# Shaping a minibinder against a DUF971 protein

The surface covered by the binder combines an exposed tryptophan, hydrophobic side chains on neighboring strands and a scattering of polar groups. It belongs to a DUF971 domain-containing protein from the Bacteroidota/Chlorobiota group, and the 82-residue minibinder meets it mainly through helices 3 and 4. Nothing here was measured: the structures are computed, and every outcome is inferred from them.

Target sequence: MHPLNFEQPSPELLAIRWQDETTSTISTTLLRQHCPCTNCRSNAHLIPTNGRSLLTQSMTTIRELVLIGSRQLQIIWEDGHQWGLYSWEMLRTLADQKLPGPEPNPPRRGG

Starting binder: SPLSLEEAFENFKRAAYDPGDFEAALDEFTEAVHERLPEFSEDEIREVFAEAKANLIGQGMLDEMSAEEFIQLVATILRNRR

A model of the two together, with the target as the first chain:
Amino acid sequence: MHPLNFEQPSPELLAIRWQDETTSTISTTLLRQHCPCTNCRSNAHLIPTNGRSLLTQSMTTIRELVLIGSRQLQIIWEDGHQWGLYSWEMLRTLADQKLPGPEPNPPRRGG
Amino acid sequence: SPLSLEEAFENFKRAAYDPGDFEAALDEFTEAVHERLPEFSEDEIREVFAEAKANLIGQGMLDEMSAEEFIQLVATILRNRR
């Protein structure tokens, strides 16, 4: 599944339009909490169990999005964190955790 | 003839898993990358490579990455350090 477009509808959200015409929205807090870089994986205990984030605003504000080749998104954060490379599969998985329901918008037909 | 960027990157990748040869491969690759990014010093480029080794090996990405993808990543990091 390939993304066609990335945009931020607000500073706290990343929206992804996919090749299959679906759109996903992921919070930047969730993206940072699941950053795959070595430092973030070592600090996984900072992901709150009660839904509260210990992350500061600069840690969850995106400075830049960079496409690395055809397979990965690098996110540059305002706090200077930059080594997380997110695969398209990972982005899709994160998006599905937050938005249950009819993400593809098929015609309402029983069969 | 001199090493291509791709040959220097392959040497760097092999040396990232064998610390005995890492410094020589690092020097070769630093020079090749500096030719592509002359606005940054070799020292700046070398510092990013130490971070790159730790992060890309830890994420399992180094072997899958092309030389051009790696330079794109390095350039972005250096630009954002300034």
């Amino acid at each position: 599944m390939h993304p066609l477009n990335f945009e931020q509808p607000s500073p706290e959200l990343l929206a992804i339009r996919w090749q299959d015409e679906t759109t996903s929205t992921i919070s930047t807090t969730l993206l940072r909490q699941h950053c795959p870089c070595t430092n973030c994986r070592s600090n996984a205990h900072l992901i709150p169990t009660n839904g509260r984030s210990l992350l500061t605003q600069s840690m969850t504000t995106i400075r830049e999005l960079v496409l690395i080749g055809s397979r990965q998104l690098q996110i540059i954060w305002e706090d200077g964190h930059q080594w997380g490379l997110y695969s398209w599969e990972m982005l899709r998985t994160l998006a599905d955790q937050k938005l249950p329901g009819p993400e593809p918008n098929p015609p309402r037909r029983g069969g | 003839s001199p090493l291509s960027l791709e040959e220097a990157f392959e040497n760097f990748k092999r040396a990232a898993y064998d610390p005995g040869d890492f410094e020589a491969a690092l020097d070769e690759f630093t020079e090749a990358v500096h030719e592509r990014l002359p606005e940054f010093s070799e020292d700046e480029i070398r510092e990013v490579f130490a971070e790159a080794k730790a992060n890309l090996i830890g994420q399992g990405m180094l072997d899958e990455m092309s030389a051009e993808e790696f330079i794109q990543l390095v350039a972005t990091i250096l630009r954002n350090r300034r």

Each step makes swaps in the binder and is compared with the reference, the best design so far.

## Step 1: M61K

What happens when loop residue M61, which rests against the target's Q72, becomes lysine?

The swap is predicted to stabilize the complex and is kept. K61 hydrogen-bonds to target Q72 while packing on it and on L85. Lysine probably suits this spot because it offers both a long nonpolar stem and a hydrogen-bonding tip.

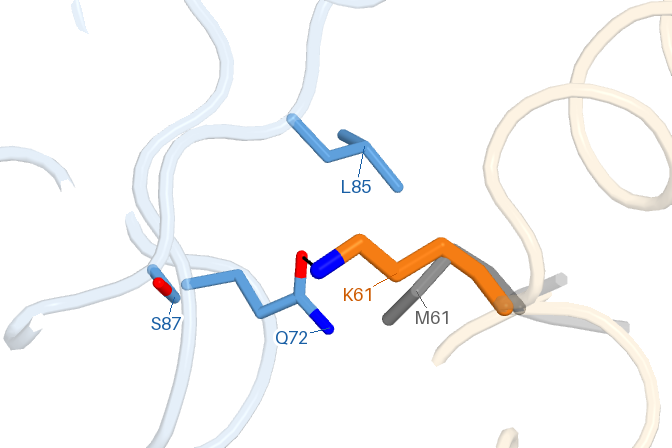
M61K near target Q72, L85 and S87, with the old side chain gray, the new one orange and target residues blue. Dashes in these pictures mark polar contacts in a single prediction; the text goes by what most predictions agree on, which may be fewer bonds.

## Step 2: A52I+G58P+I77F

Binder A52 and I77 both touch target W83, I77 also meets Q82, and G58 grazes T38 and R41. How do two larger side chains and a proline fare?

Together they are predicted to destabilize the complex severely, leaving no reliable pose. Crowding around W83 or a proline disrupting helix 3 could be responsible.

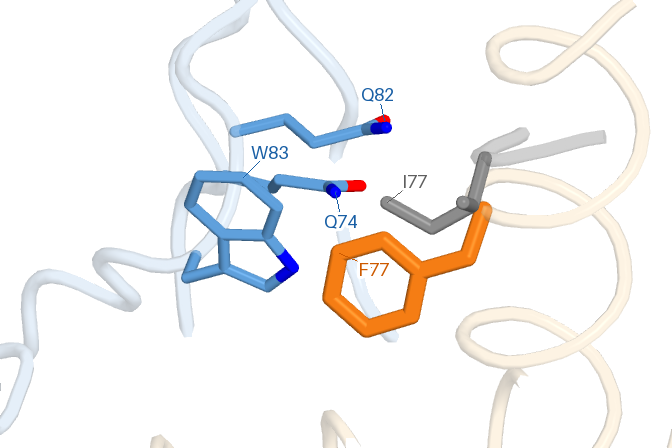
I77F beside target Q74, Q82 and W83.

## Step 3: T76S+R81Q

In helix 4, T76 lies against target V66 and I76, while R81 has no lasting contact. What do serine and glutamine bring?

The pair is predicted to stabilize the complex and joins the reference. S76 hydrogen-bonds to target Q74, and Q81 brushes Q82. The new bond may outweigh lost contacts with target L67 and I68, although neither swap is tested alone.

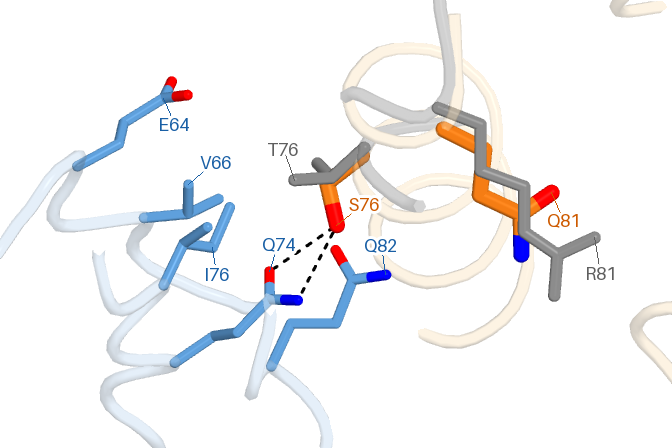
T76S+R81Q with target E64, V66, Q74, I76 and Q82.

## Step 4: D21A+E69V

Binder E69 sits on target I68 and G69 and forms a salt bridge with R71, while D21 makes no steady contact. What follows from removing both charges?

Predicted stability is essentially unchanged, so the reference stays. V69 keeps the packing, and binder Q72 and L73 regain contacts with target L67 and I68. These gains may offset losses that include the salt bridges to R71.

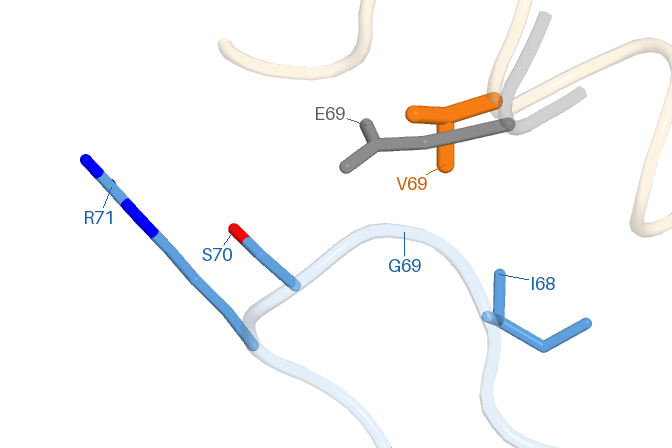
E69V beside target I68, G69, S70 and R71.

## Step 5: E69D+I77Y

What if E69, the partner of target R71, is shortened, while I77, lying on target Q82 and W83, becomes aromatic?

This combination is predicted to destabilize the complex and is dropped. D69 bonds to the backbone of target G69 but loses R71, and binder Q72 loses its own bond to G69. Y77 keeps its packing and adds a backbone hydrogen bond with Q82. The mixed gains and losses give no clear explanation.

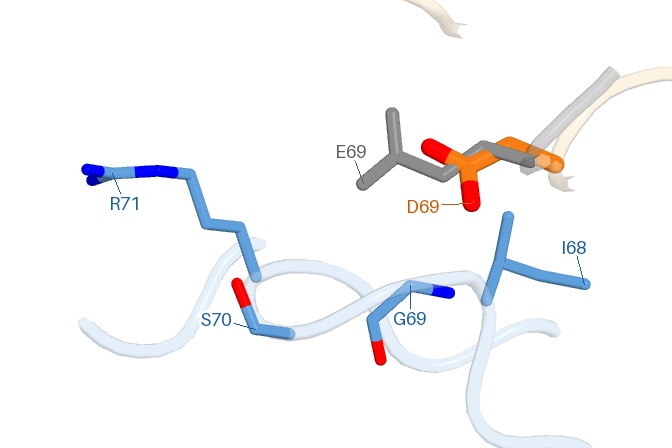
E69D beside target I68, G69, S70 and R71.

## Step 6: Q72D+S76N

Binder Q72 hydrogen-bonds to the backbone of target G69, and S76 to target Q74. Can other polar residues fill these roles?

The swaps are predicted to destabilize the complex, and neither is kept. N76 holds the Q74 bond and touches V66, but D72 only skims I68. Aspartate's shorter reach is a plausible cause.

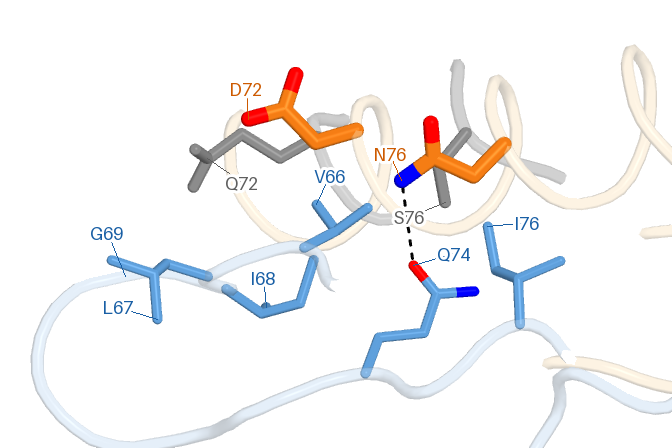
Q72D+S76N with target V66, L67, I68, G69, Q74 and I76.

## Step 7: N55L+R79M

Binder N55 packs against target W83 and bonds to the T38 backbone, while R79 forms a salt bridge with target E64. What do nonpolar replacements do?

A large destabilization is predicted, with no dependable pose, so both are discarded. Neither new side chain can reproduce its predecessor's polar bond, and either loss might matter.

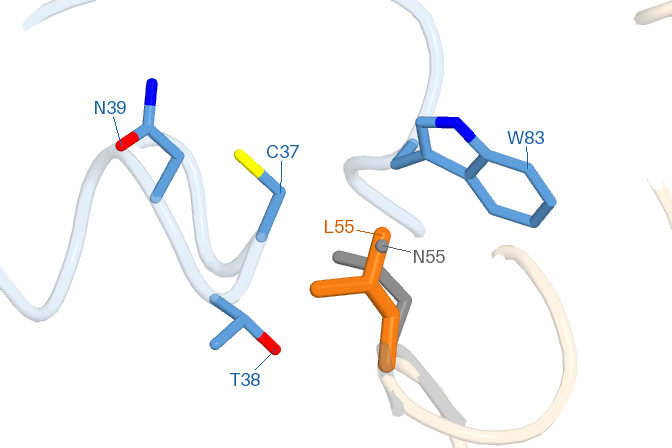
N55L overlaid on the reference pose, near target C37, T38, N39 and W83.

## Step 8: Q59S+E64N

Binder Q59 touches target P36 and C37 and bonds to the backbone of W83 and L85. Binder E64 holds target R71 through a salt bridge and a backbone hydrogen bond. How do shorter side chains compare?

They are predicted to destabilize the complex and are set aside. S59 merely brushes P36, T38 and R41, apparently too short for glutamine's bonds. N64 keeps the backbone bond but loses the salt bridge.

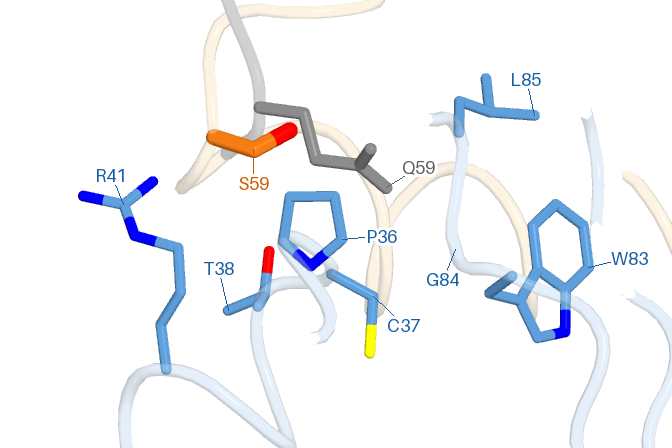
Q59S among target P36, C37, T38, R41, W83, G84 and L85.

## Step 9: A52Y+E64K

What comes of replacing A52, against target W83, with tyrosine while reversing the charge of binder E64, paired with target R71?

The pair is predicted to destabilize the complex sharply and is rejected. No convincing pose emerges. Tyrosine may crowd W83, and lysine may repel R71.

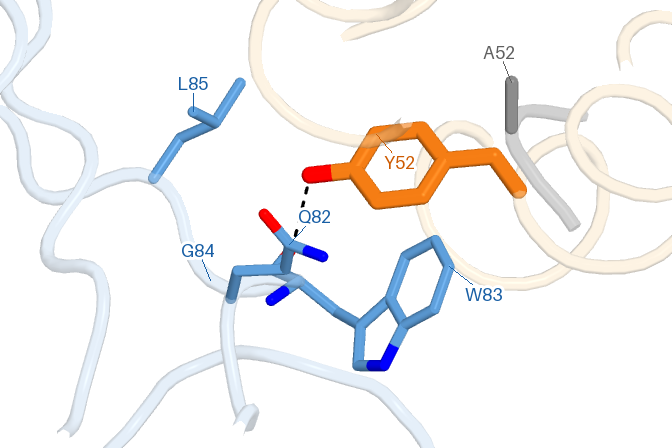
A52Y near target Q82, W83, G84 and L85.

## Step 10: N80Y+Q81N

Binder N80 rests on target I76, and Q81 lightly touches Q82. What changes with tyrosine and asparagine here?

The prediction is a destabilized complex, so the reference stands. Y80 packs on target R63, I76 and G80 and bonds to the G80 backbone, while N81 still grazes Q82. The added contacts do not explain the decline.

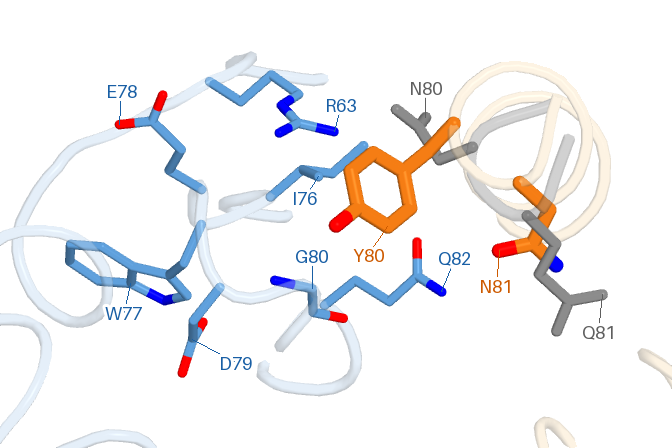
N80Y+Q81N with target residues including R63, I76, G80 and Q82.

## Step 11: S1G+E47S

Neither S1, at the binder's N-terminus, nor E47, in helix 3, steadily touches the target. What effect does trimming them have?

The swaps are predicted to stabilize the complex and are carried forward. Neither new residue makes a lasting contact, so the interface offers no explanation.

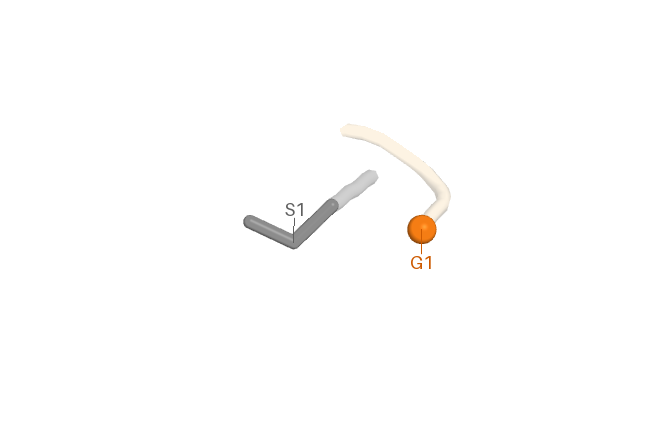
S1G, with no target residue close enough to be drawn.

## Step 12: A54V+E69V

Binder A54 makes a backbone hydrogen bond with target T38, and E69 contacts I68, G69 and R71. How does valine do at both positions?

This pair is predicted to stabilize the complex and enters the reference. V54 packs on T38, while V69 stays on I68 and G69 without the salt bridge. Binder N80 gains bonds to target R63 and Q82, and binder E64 lets go of R71. Since E69V was part of a neutral pair in step 4, the packing of V54 may be what helps, but it is never tested alone.

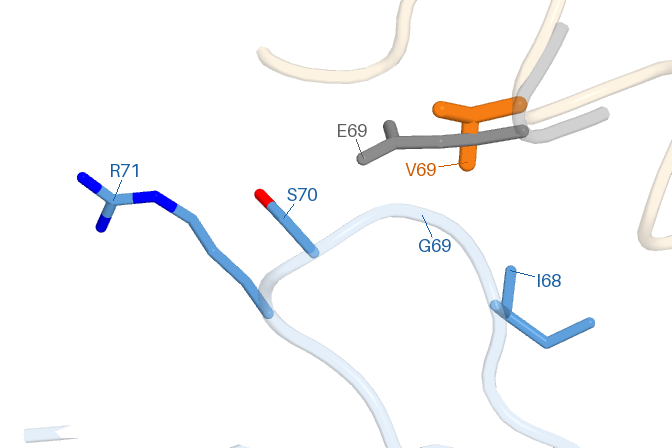
E69V with target I68, G69, S70 and R71.

## Step 13: E64L+V69I

Binder E64 now has no steady target contact, and V69 covers target I68 and G69. What does more hydrophobic bulk do?

It is predicted to destabilize the complex greatly, and the variant, lacking a trustworthy pose, is dropped. Leucine might disturb the binder's loop, or isoleucine might fit poorly, but the contacts cannot settle this.

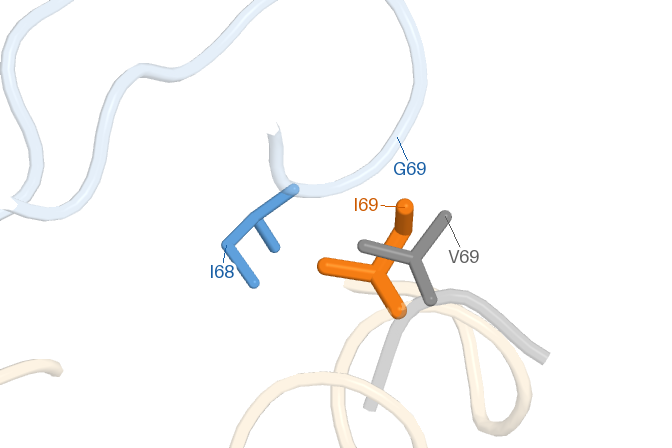
V69I overlaid on the reference pose, beside target I68 and G69.

## Step 14: K61M+Q72E

Binder K61 bonds to target Q72 and packs on L85. Binder Q72 touches target I68 and bonds to the L67 and G69 backbone. What happens with methionine and glutamate?

Destabilization is predicted, and neither swap is retained. M61 keeps the packing but loses the hydrogen bond, consistent with step 1. E72 retains only the G69 bond, perhaps because glutamate lacks glutamine's amide hydrogen-bond donor.

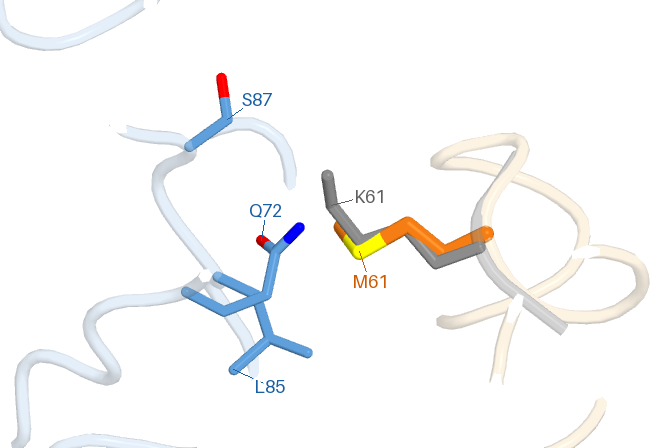
K61M beside target Q72, L85 and S87.

## Step 15: D21A+F29M+M65F

In helix 2, D21 and F29 make no steady target contact, while loop residue M65 just reaches target L85. How does changing all three play out?

The trio is predicted to stabilize the complex and becomes the reference. F65 packs on target I68 and L85, while A21 and M29 remain out of contact and binder N80 loses its bonds to R63 and Q82. A ring covering two hydrophobic side chains is a plausible benefit, though the other swaps may contribute.

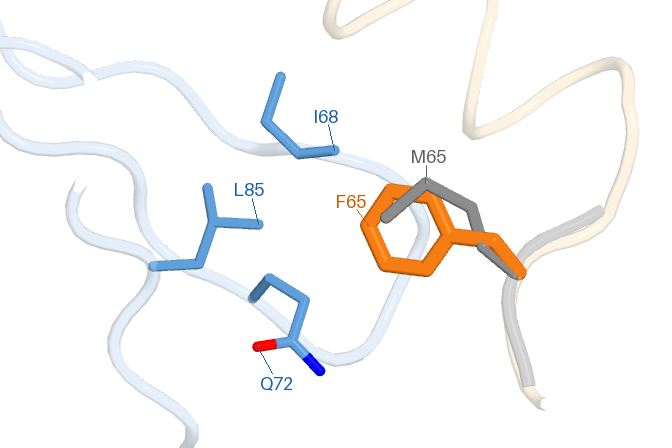
M65F near target I68, Q72 and L85.

## Step 16: Q59N+S76K

Binder Q59 bonds to the backbone of target W83 and L85, and S76 to target Q74. What if the first is shortened and the second lengthened?

The complex is predicted to be strongly destabilized, with no credible pose, and the reference holds. Asparagine may fall short, as serine seemed to in step 8, and lysine may be too large for its site.

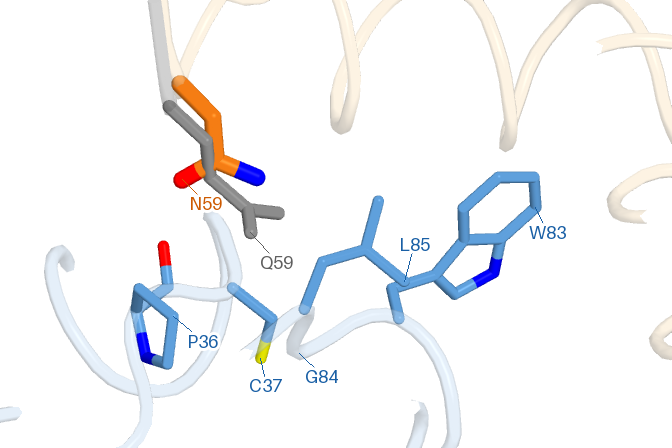
Q59N overlaid on the reference pose, near target P36, C37, W83, G84 and L85.

## Step 17: A52L+R79Y

Binder A52 lies against target W83, and R79 pairs with target E64. How do leucine and tyrosine perform?

They are predicted to destabilize the complex substantially and are not kept. L52 still touches W83, but binder V48 no longer does, and Y79 has no steady contact. Disturbed packing, the missing salt bridge or both could be the cause.

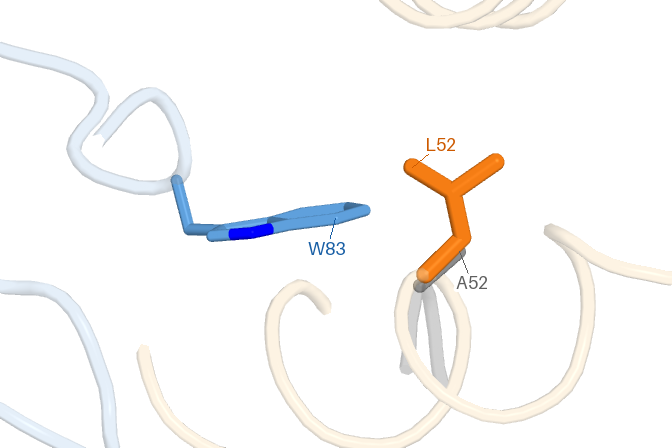
A52L against target W83.

## What this target wants

The best design comes from step 15 and carries S1G+D21A+F29M+E47S+A54V+M61K+M65F+V69 in place of the starting residues, the last from E69V, together with T76S+R81Q. Its modelled interface is confident, and its complex is predicted to be far more stable than the starting one.

Final binder: GPLSLEEAFENFKRAAYDPGAFEAALDEMTEAVHERLPEFSEDEIRSVFAEAKVNLIGQGKLDEFSAEVFIQLVASILRNQR

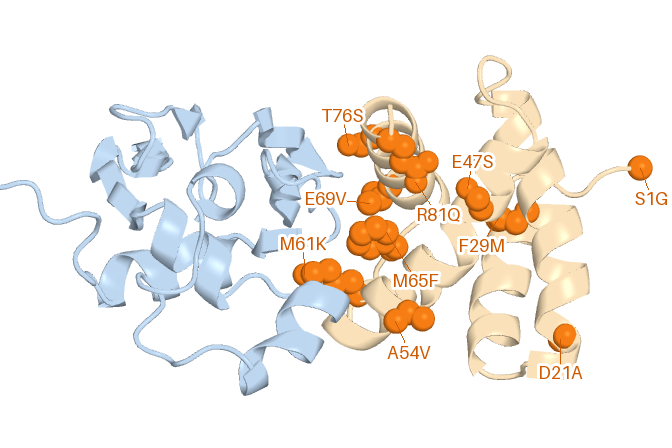
The whole final complex, with the target pale blue, the binder pale orange and side chains that differ from the start as orange spheres.

The predictions favor a close fit around target W83, made by binder V48, E51, A52, N55 and I77. They also favor nonpolar cover of target I68 and L85 from binder F65, V69 and L73, with V54 on target T38.

The favored polar side chains match their partners in reach. Binder N55 bonds to target T38, Q59 to the W83 and L85 backbone, and K61 to target Q72. On helix 4, binder Q72 bonds to the G69 backbone, the small S76 to Q74, and R79 to target E64. Only K61's benefit is shown by a single swap.

The predictions disfavor variants that enlarge binder position 52, put an aromatic at 77, shorten 59, make 72 acidic, or remove the polar group at 55 or the charge at 79. Each of these came with other swaps, so they are cautions rather than separately established effects.